# Designing a minibinder for a Kutzneria DUF1508 protein

The target is a DUF1508 domain-containing protein from Kutzneria.

Target sequence: MATPRFQLFASDSAVSWRFMSANNRDLGHAAFAFPDVDSCTAAIRLLCDHIASAVSTTVRAGPRHWAWRLRVGGVDRAVSSRYYERRVEAHNSCRSFQELVRAAGRPELCQMLRWR

Starting binder: QEIELSPAEIEALAERLDAIIQAVAERGGGELRPEDMSPEERRAFEEGVEKARRSAEFRALHPEFFDILLQ

Backbone model:
Amino acid sequence: MATPRFQLFASDSAVSWRFMSANNRDLGHAAFAFPDVDSCTAAIRLLCDHIASAVSTTVRAGPRHWAWRLRVGGVDRAVSSRYYERRVEAHNSCRSFQELVRAAGRPELCQMLRWR
Amino acid sequence: QEIELSPAEIEALAERLDAIIQAVAERGGGELRPEDMSPEERRAFEEGVEKARRSAEFRALHPEFFDILLQ
């Protein structure tokens, strides 16, 4: 079992993050990519600092599927990495994501995955 | 050629690709370097990424995966 954690993914031109469960499942990821590691890390810290007050929404991802989004300062910062069959499931999963991020706390170091 | 993958198939494919990524990163001390992939891992990864790229649903759920991993 791993610890719930942020992972940074980097290419030559972009950096993004995702949040992994203890079972190594991708629970949610950045709503947009960043130009460098420092800006991505700052975005993670902003999300962590405001996770309890982030505004959650559930949106349709298709005829029978729902996804969640989290907004801080009126801007989408995180989105679910999974579709849910019922709206209530998406809502509950967003709450669980928020609790896991809150419990993980502000990361000092993030695992960096970069292809060369 | 677009393909449709169910949510369960998307999760399974993502898990397979991530298992390869984790193994390669562990051997590379936290870095993902193509030279740390075995030939079998490279074939499996390339096949899985090609399948994932053909799914609009996979791309929507894991956009960072493609923007970052697929240079």

All structures and outcomes here are computer predictions, not laboratory measurements.

## Trial 1: D18R

Replacing the binder's Asp18 with arginine in helix 1 gives a predicted loss. The charge flips, but neither version settles reliably on the target, so the comparison is uncertain. The starting design remains the current lead.

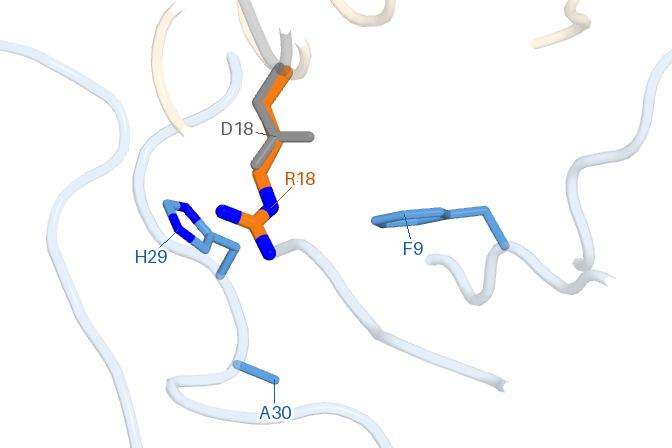
D18R with the old binder overlaid on the new pose, showing the old side chain in gray, the new in orange, and target Phe9, His29 and Ala30 in blue. Each close-up shows one of several predicted models, with close polar atoms joined by dashes; the text counts only contacts that most of the models share.

## Trial 2: E15P

Proline in place of Glu15, also in helix 1, underperforms in silico and is dropped. Proline tends to disrupt helices, though without a dependable pose that explanation is a guess.

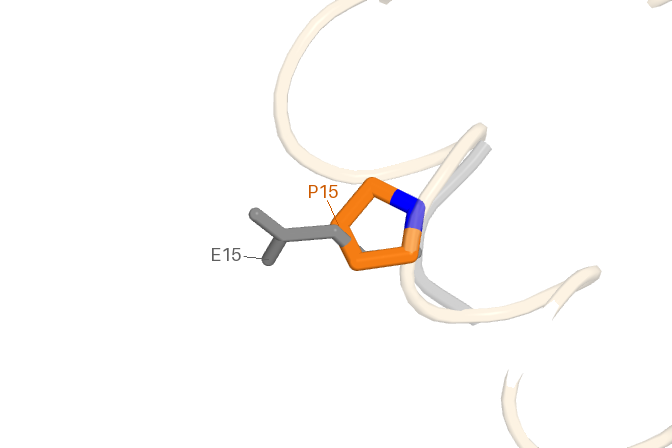
E15P with the old binder overlaid on the new pose, and no target residue close enough to draw.

## Trial 3: L69V

With Leu69 in helix 4 shortened to valine, the modelled interface deteriorates. Placement is still uncertain, so no contact explains the result, and leucine stays.

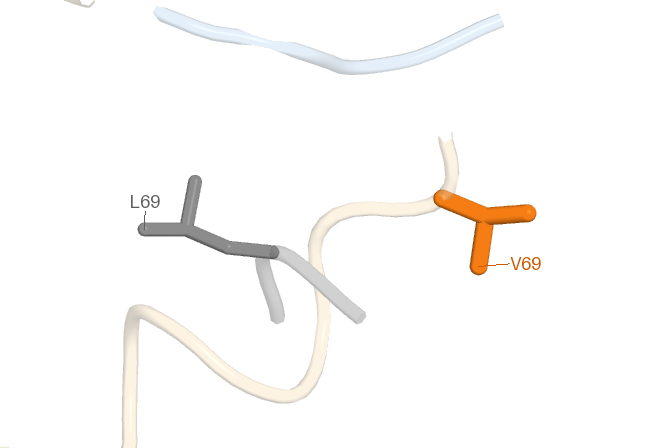
L69V with the old binder overlaid on the new pose, and no target residue within drawing range.

## Trial 4: L32E

Changing the binder's loop residue Leu32 to glutamate brings a predicted loss. A hydrophobic side chain becomes charged, but neither design docks convincingly enough to show why that matters. The substitution is discarded.

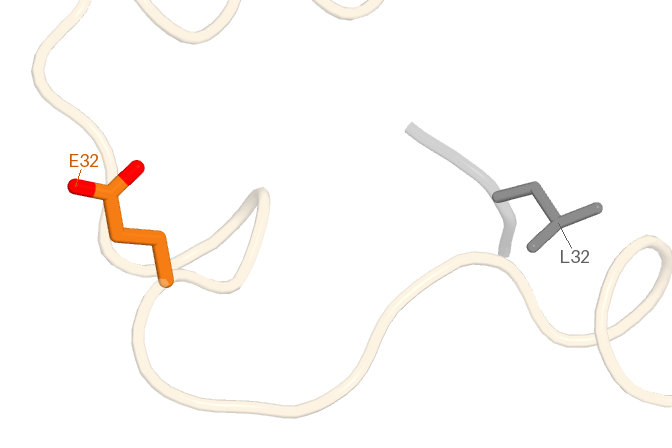
L32E with the old binder overlaid on the new pose, and no target residue near enough to show.

## Trial 5: E64F

Swapping Glu64 in helix 4 for phenylalanine makes the modelled interaction much stronger. A well-defined pose emerges, with the new ring against the target's Phe9, Ala31, Phe32 and Ala33. This nonpolar patch probably welcomes an aromatic ring, whereas burying glutamate would mean stripping water from a charge. This design becomes the current lead.

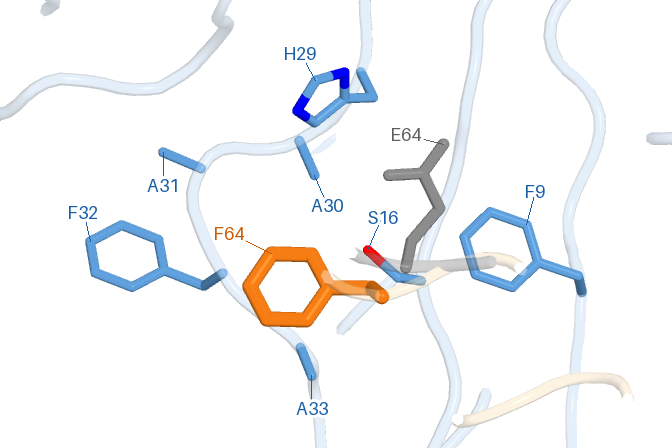
E64F beside target Phe9, Ser16, His29, Ala30, Ala31, Phe32 and Ala33.

## Trial 6: L32I

With isoleucine at loop position 32, the design is expected to be a weaker binder. Both isomers contact the target's Trp115 and form backbone hydrogen bonds with its Arg114 and Arg116; isoleucine even adds contact with Leu113.

The cost may lie in helix 1, where the binder's Pro7, Glu15 and Gln22 stop packing against target Tyr83, Arg25 and Asn24, respectively. Leucine is retained.

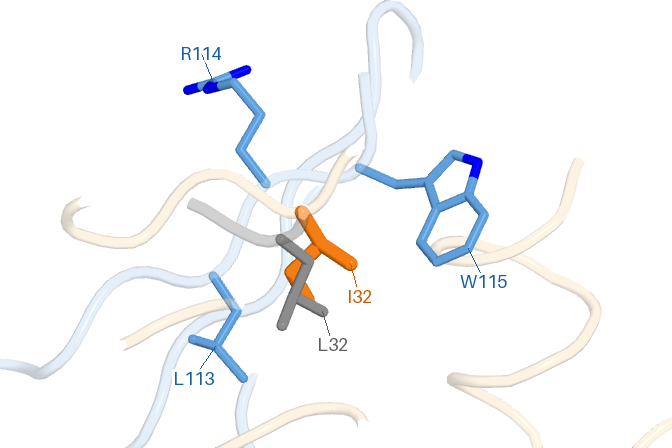
L32I beside target Leu113, Arg114 and Trp115.

## Trial 7: R33E

Turning the loop's Arg33 into glutamate causes a large predicted loss. Arginine rests against the target's Arg116, and glutamate keeps that contact while adding a salt bridge.

However, the binder shifts: its Pro7 leaves target His65 and Tyr83, and its Glu15 loses a salt bridge to target Arg25. The new charge pair apparently cannot offset the rearrangement, and Arg33 stays.

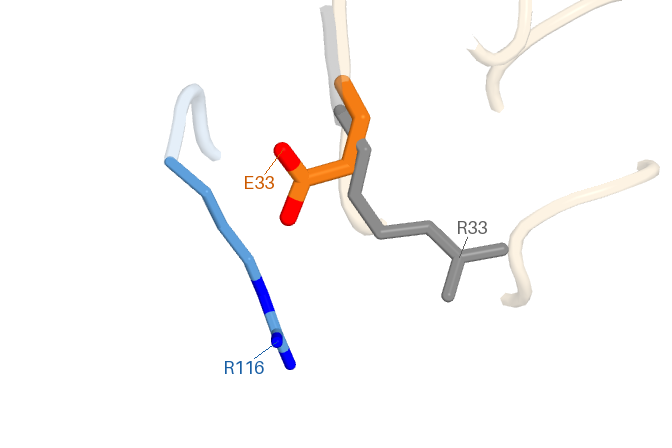
R33E beside target Arg116.

## Trial 8: E31S

When serine replaces Glu31 in the same loop, the modelled interface deteriorates sharply. Glutamate lies against the target's Arg116 and forms a salt bridge with it, while the short, neutral serine finds no lasting partner.

The pose moves, separating binder Pro34 from target Trp115 and binder Pro7 from target His65 and Tyr83. Glu31 seems to help position the binder, and it is kept.

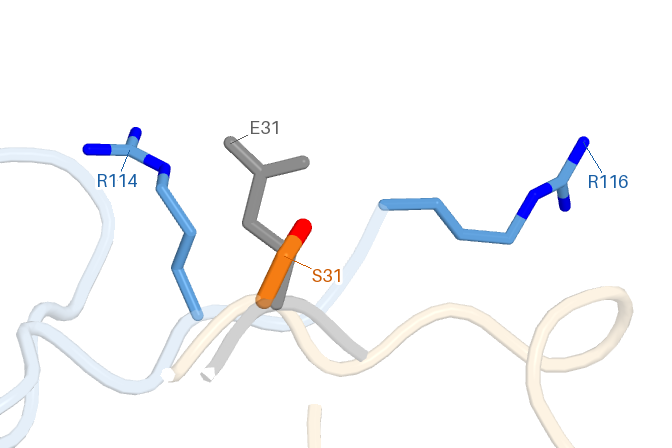
E31S beside target Arg114 and Arg116.

## Trial 9: P34A

Alanine in place of the loop's Pro34 underperforms badly in silico and is set aside. Proline sits against the target's Trp115, whereas alanine makes no consistent contact. The binder shifts, again losing the contacts of Pro7 and the salt bridge from Glu15. Proline probably supplies both a surface for the tryptophan and stiffness for the loop.

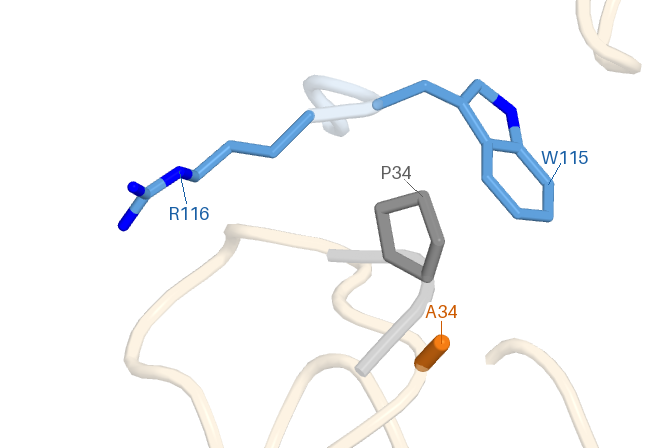
P34A beside target Trp115 and Arg116.

## Trial 10: L70N

Substituting asparagine for Leu70 in helix 4 weakens the modelled interaction. Leucine touches the target's Trp115, but the polar amide does not, and binder Phe64 also slips off target Ala31 and Phe32. A nonpolar side chain appears better suited here, so Leu70 remains.

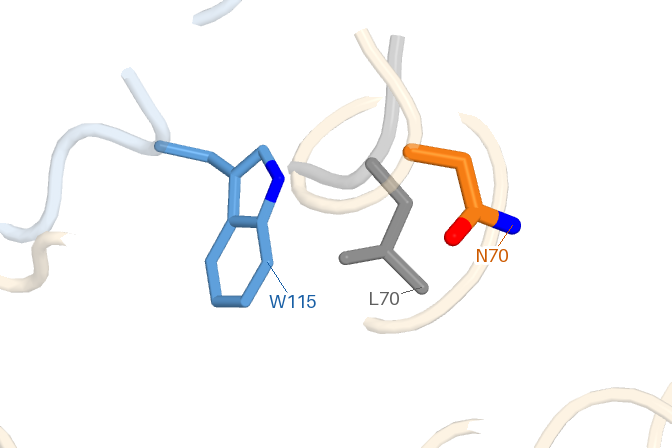
L70N beside target Trp115.

## Trial 11: E57D

Shortening Glu57 in helix 3 to aspartate yields a predicted gain. Glutamate only grazes the target's Tyr83, while aspartate packs against it with the same charge, suggesting a better fit.

Binder His62 also gains a hydrogen bond to target Asp26, although binder Phe65 loses target Phe9 and Arg18. The benefit may therefore be partly indirect. The current lead now carries E64F and E57D.

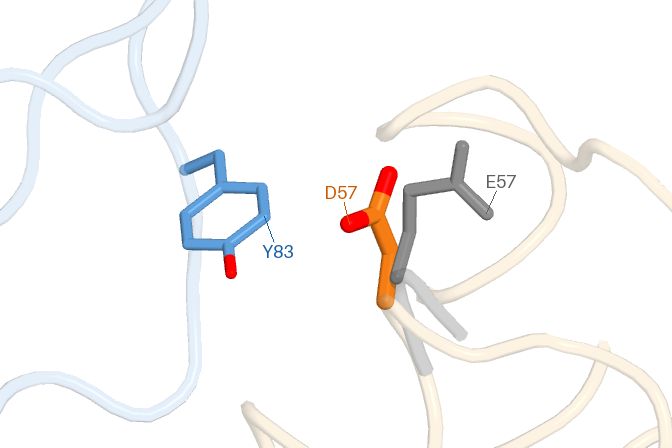
E57D beside target Tyr83.

## Trial 12: I21F

With Ile21 in helix 1 enlarged to phenylalanine, the design is expected to be a much weaker binder. Isoleucine meets the target's Leu113, but the ring holds no stable contact, and binder Phe64 loses target Ser16, His29 and Ala30. Both side chains are hydrophobic, so size or shape is the likely problem. Ile21 stays.

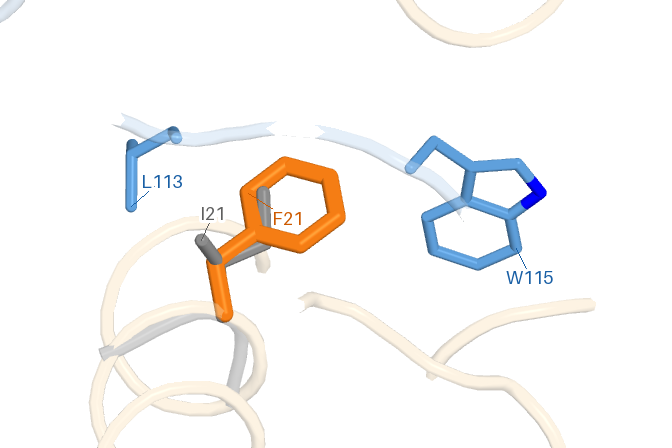
I21F beside target Leu113 and Trp115.

## Trial 13: L32I

Isoleucine at loop position 32, now alongside Asp57, produces a predicted loss and is not adopted. It preserves leucine's backbone hydrogen bonds and contact with target Trp115, so local contacts do not explain the result. Farther off, binder Met37 leaves that tryptophan and binder His62 loses its hydrogen bond to target Asp26.

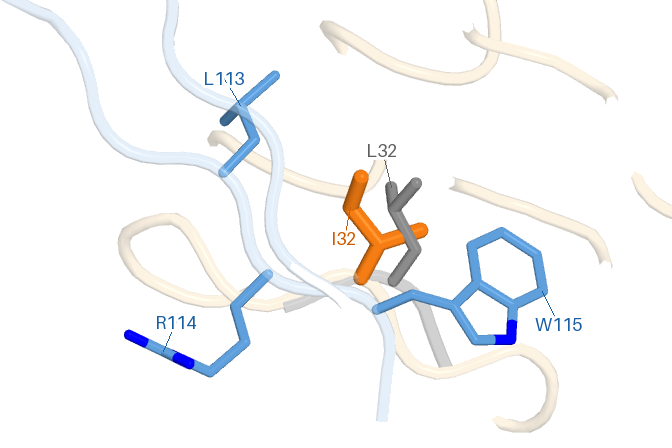
L32I in the Asp57 design, beside target Leu113, Arg114 and Trp115.

## Trial 14: E11N

Exchanging Glu11 in helix 1 for asparagine leaves the modelled interface essentially unchanged. The salt bridge to the target's Arg82 goes, but packing against it persists, and the amide hydrogen-bonds to the backbone of target Tyr83. Binder Glu15 takes over the pairing with Arg82, which may compensate. The current lead keeps Glu11.

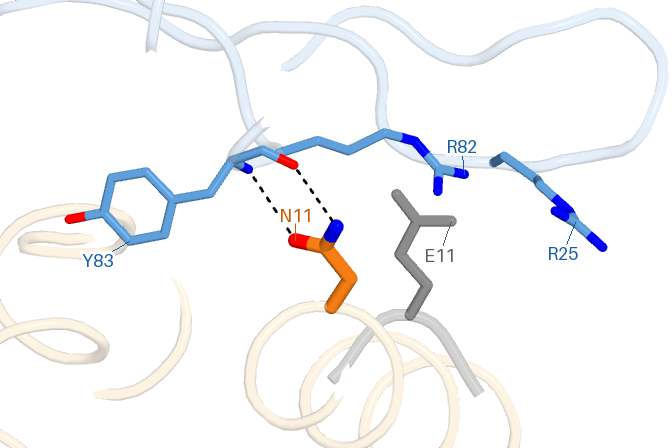
E11N beside target Arg25, Arg82 and Tyr83.

## Trial 15: Q22L

Leucine in place of Gln22 in helix 1 outperforms the current lead in silico. Glutamine's hydrogen bond to the target's Gln7 gives way to packing against its Asn24.

An exposed hydrogen bond competes with water and can be worth little, so close packing may count for more, even against a polar residue. Q22L is carried forward with E64F and E57D.

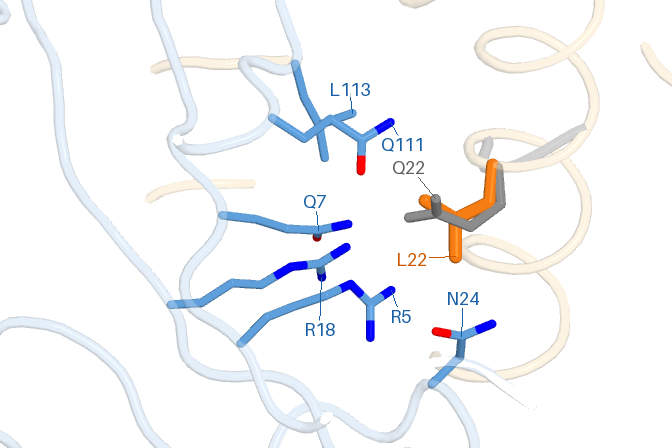
Q22L beside target Arg5, Gln7, Arg18, Asn24, Gln111 and Leu113.

## Trial 16: L32I

In the design carrying Leu22, isoleucine at loop position 32 makes the modelled interaction weaker. Leucine lies against target Leu113, Arg114 and Trp115. Isoleucine keeps only the tryptophan packing, though it adds a backbone hydrogen bond to Arg114. Binder Ile21 and Leu69 also lose target Leu113.

The lost contacts differ in each L32I trial, so branching close to the backbone may subtly alter how the whole binder sits. Leu32 stays.

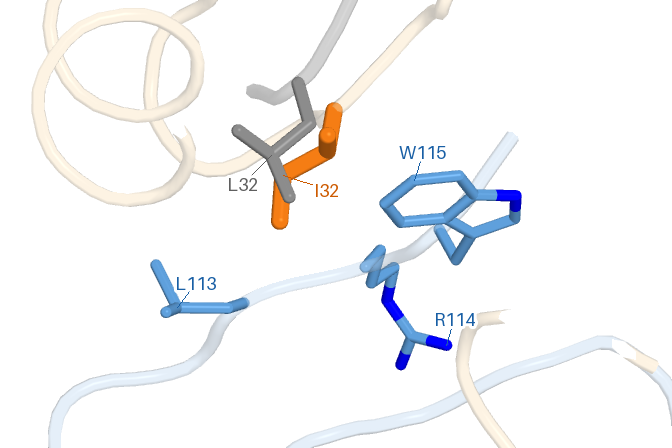
L32I in the Leu22 design, beside target Leu113, Arg114 and Trp115.

## Trial 17: L61Y

Replacing Leu61 in helix 3 with tyrosine makes no appreciable predicted difference. Leucine spans the target's Ser81, Arg82 and Tyr83, while tyrosine contacts only Tyr83. New packing, including binder His62 against target Ser81 and binder Phe65 against target Arg18, may balance the losses. The current lead is unchanged.

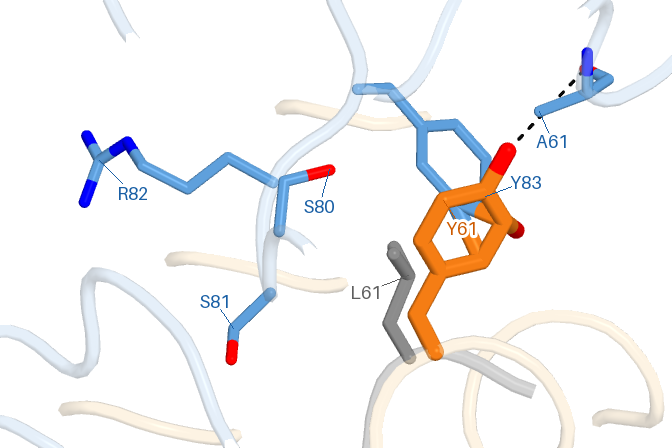
L61Y beside target Ala61, Ser80, Ser81, Arg82 and Tyr83.

## What the predictions favor

The best design combines E64F, E57D and Q22L. It has a confidently modelled interface and is expected to be a much stronger binder than the starting design.

Final binder: QEIELSPAEIEALAERLDAIILAVAERGGGELRPEDMSPEERRAFEEGVEKARRSADFRALHPFFFDILLQ

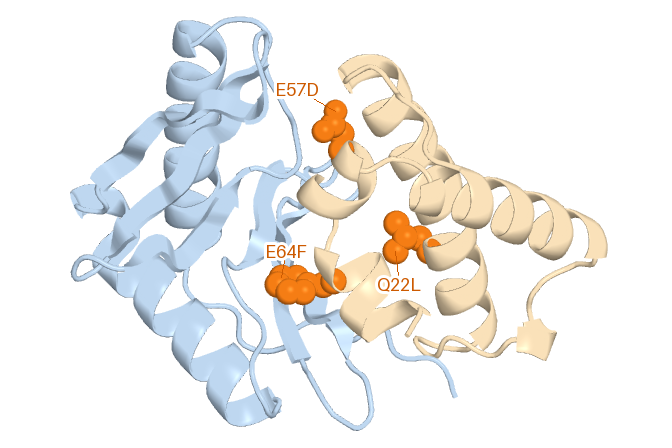
The final complex, with the target in pale blue, the binder in pale orange and side chains that differ from the start as orange spheres.

The predictions favor an aromatic ring at binder position 64, covering the target's Phe9, Phe32 and neighboring residues. Binder Ile68 and Leu69 extend that nonpolar surface.

Around the target's Leu113 and Trp115, they favor closely fitting hydrophobic side chains: binder Ile21, Leu32, Pro34 and Leu70, supported by Met37 and Phe45. Glu31 and Arg33 are the preferred loop residues near target Arg116.

At target Tyr83, the short Asp57 is favored, alongside binder Pro7 and either leucine or tyrosine at position 61. Helix 1 offers Leu22 to target Asn24, while its Glu11, Glu15 and Asp18 pair with target Arg82, Arg25 and Arg18, respectively. Position 11 also tolerates asparagine.

The modelling argues against aromatic bulk at binder position 21, isoleucine at 32, asparagine at 70, trimming Glu31 or Pro34, and reversing the charge at 33, where even an added salt bridge comes with a much weaker predicted interface.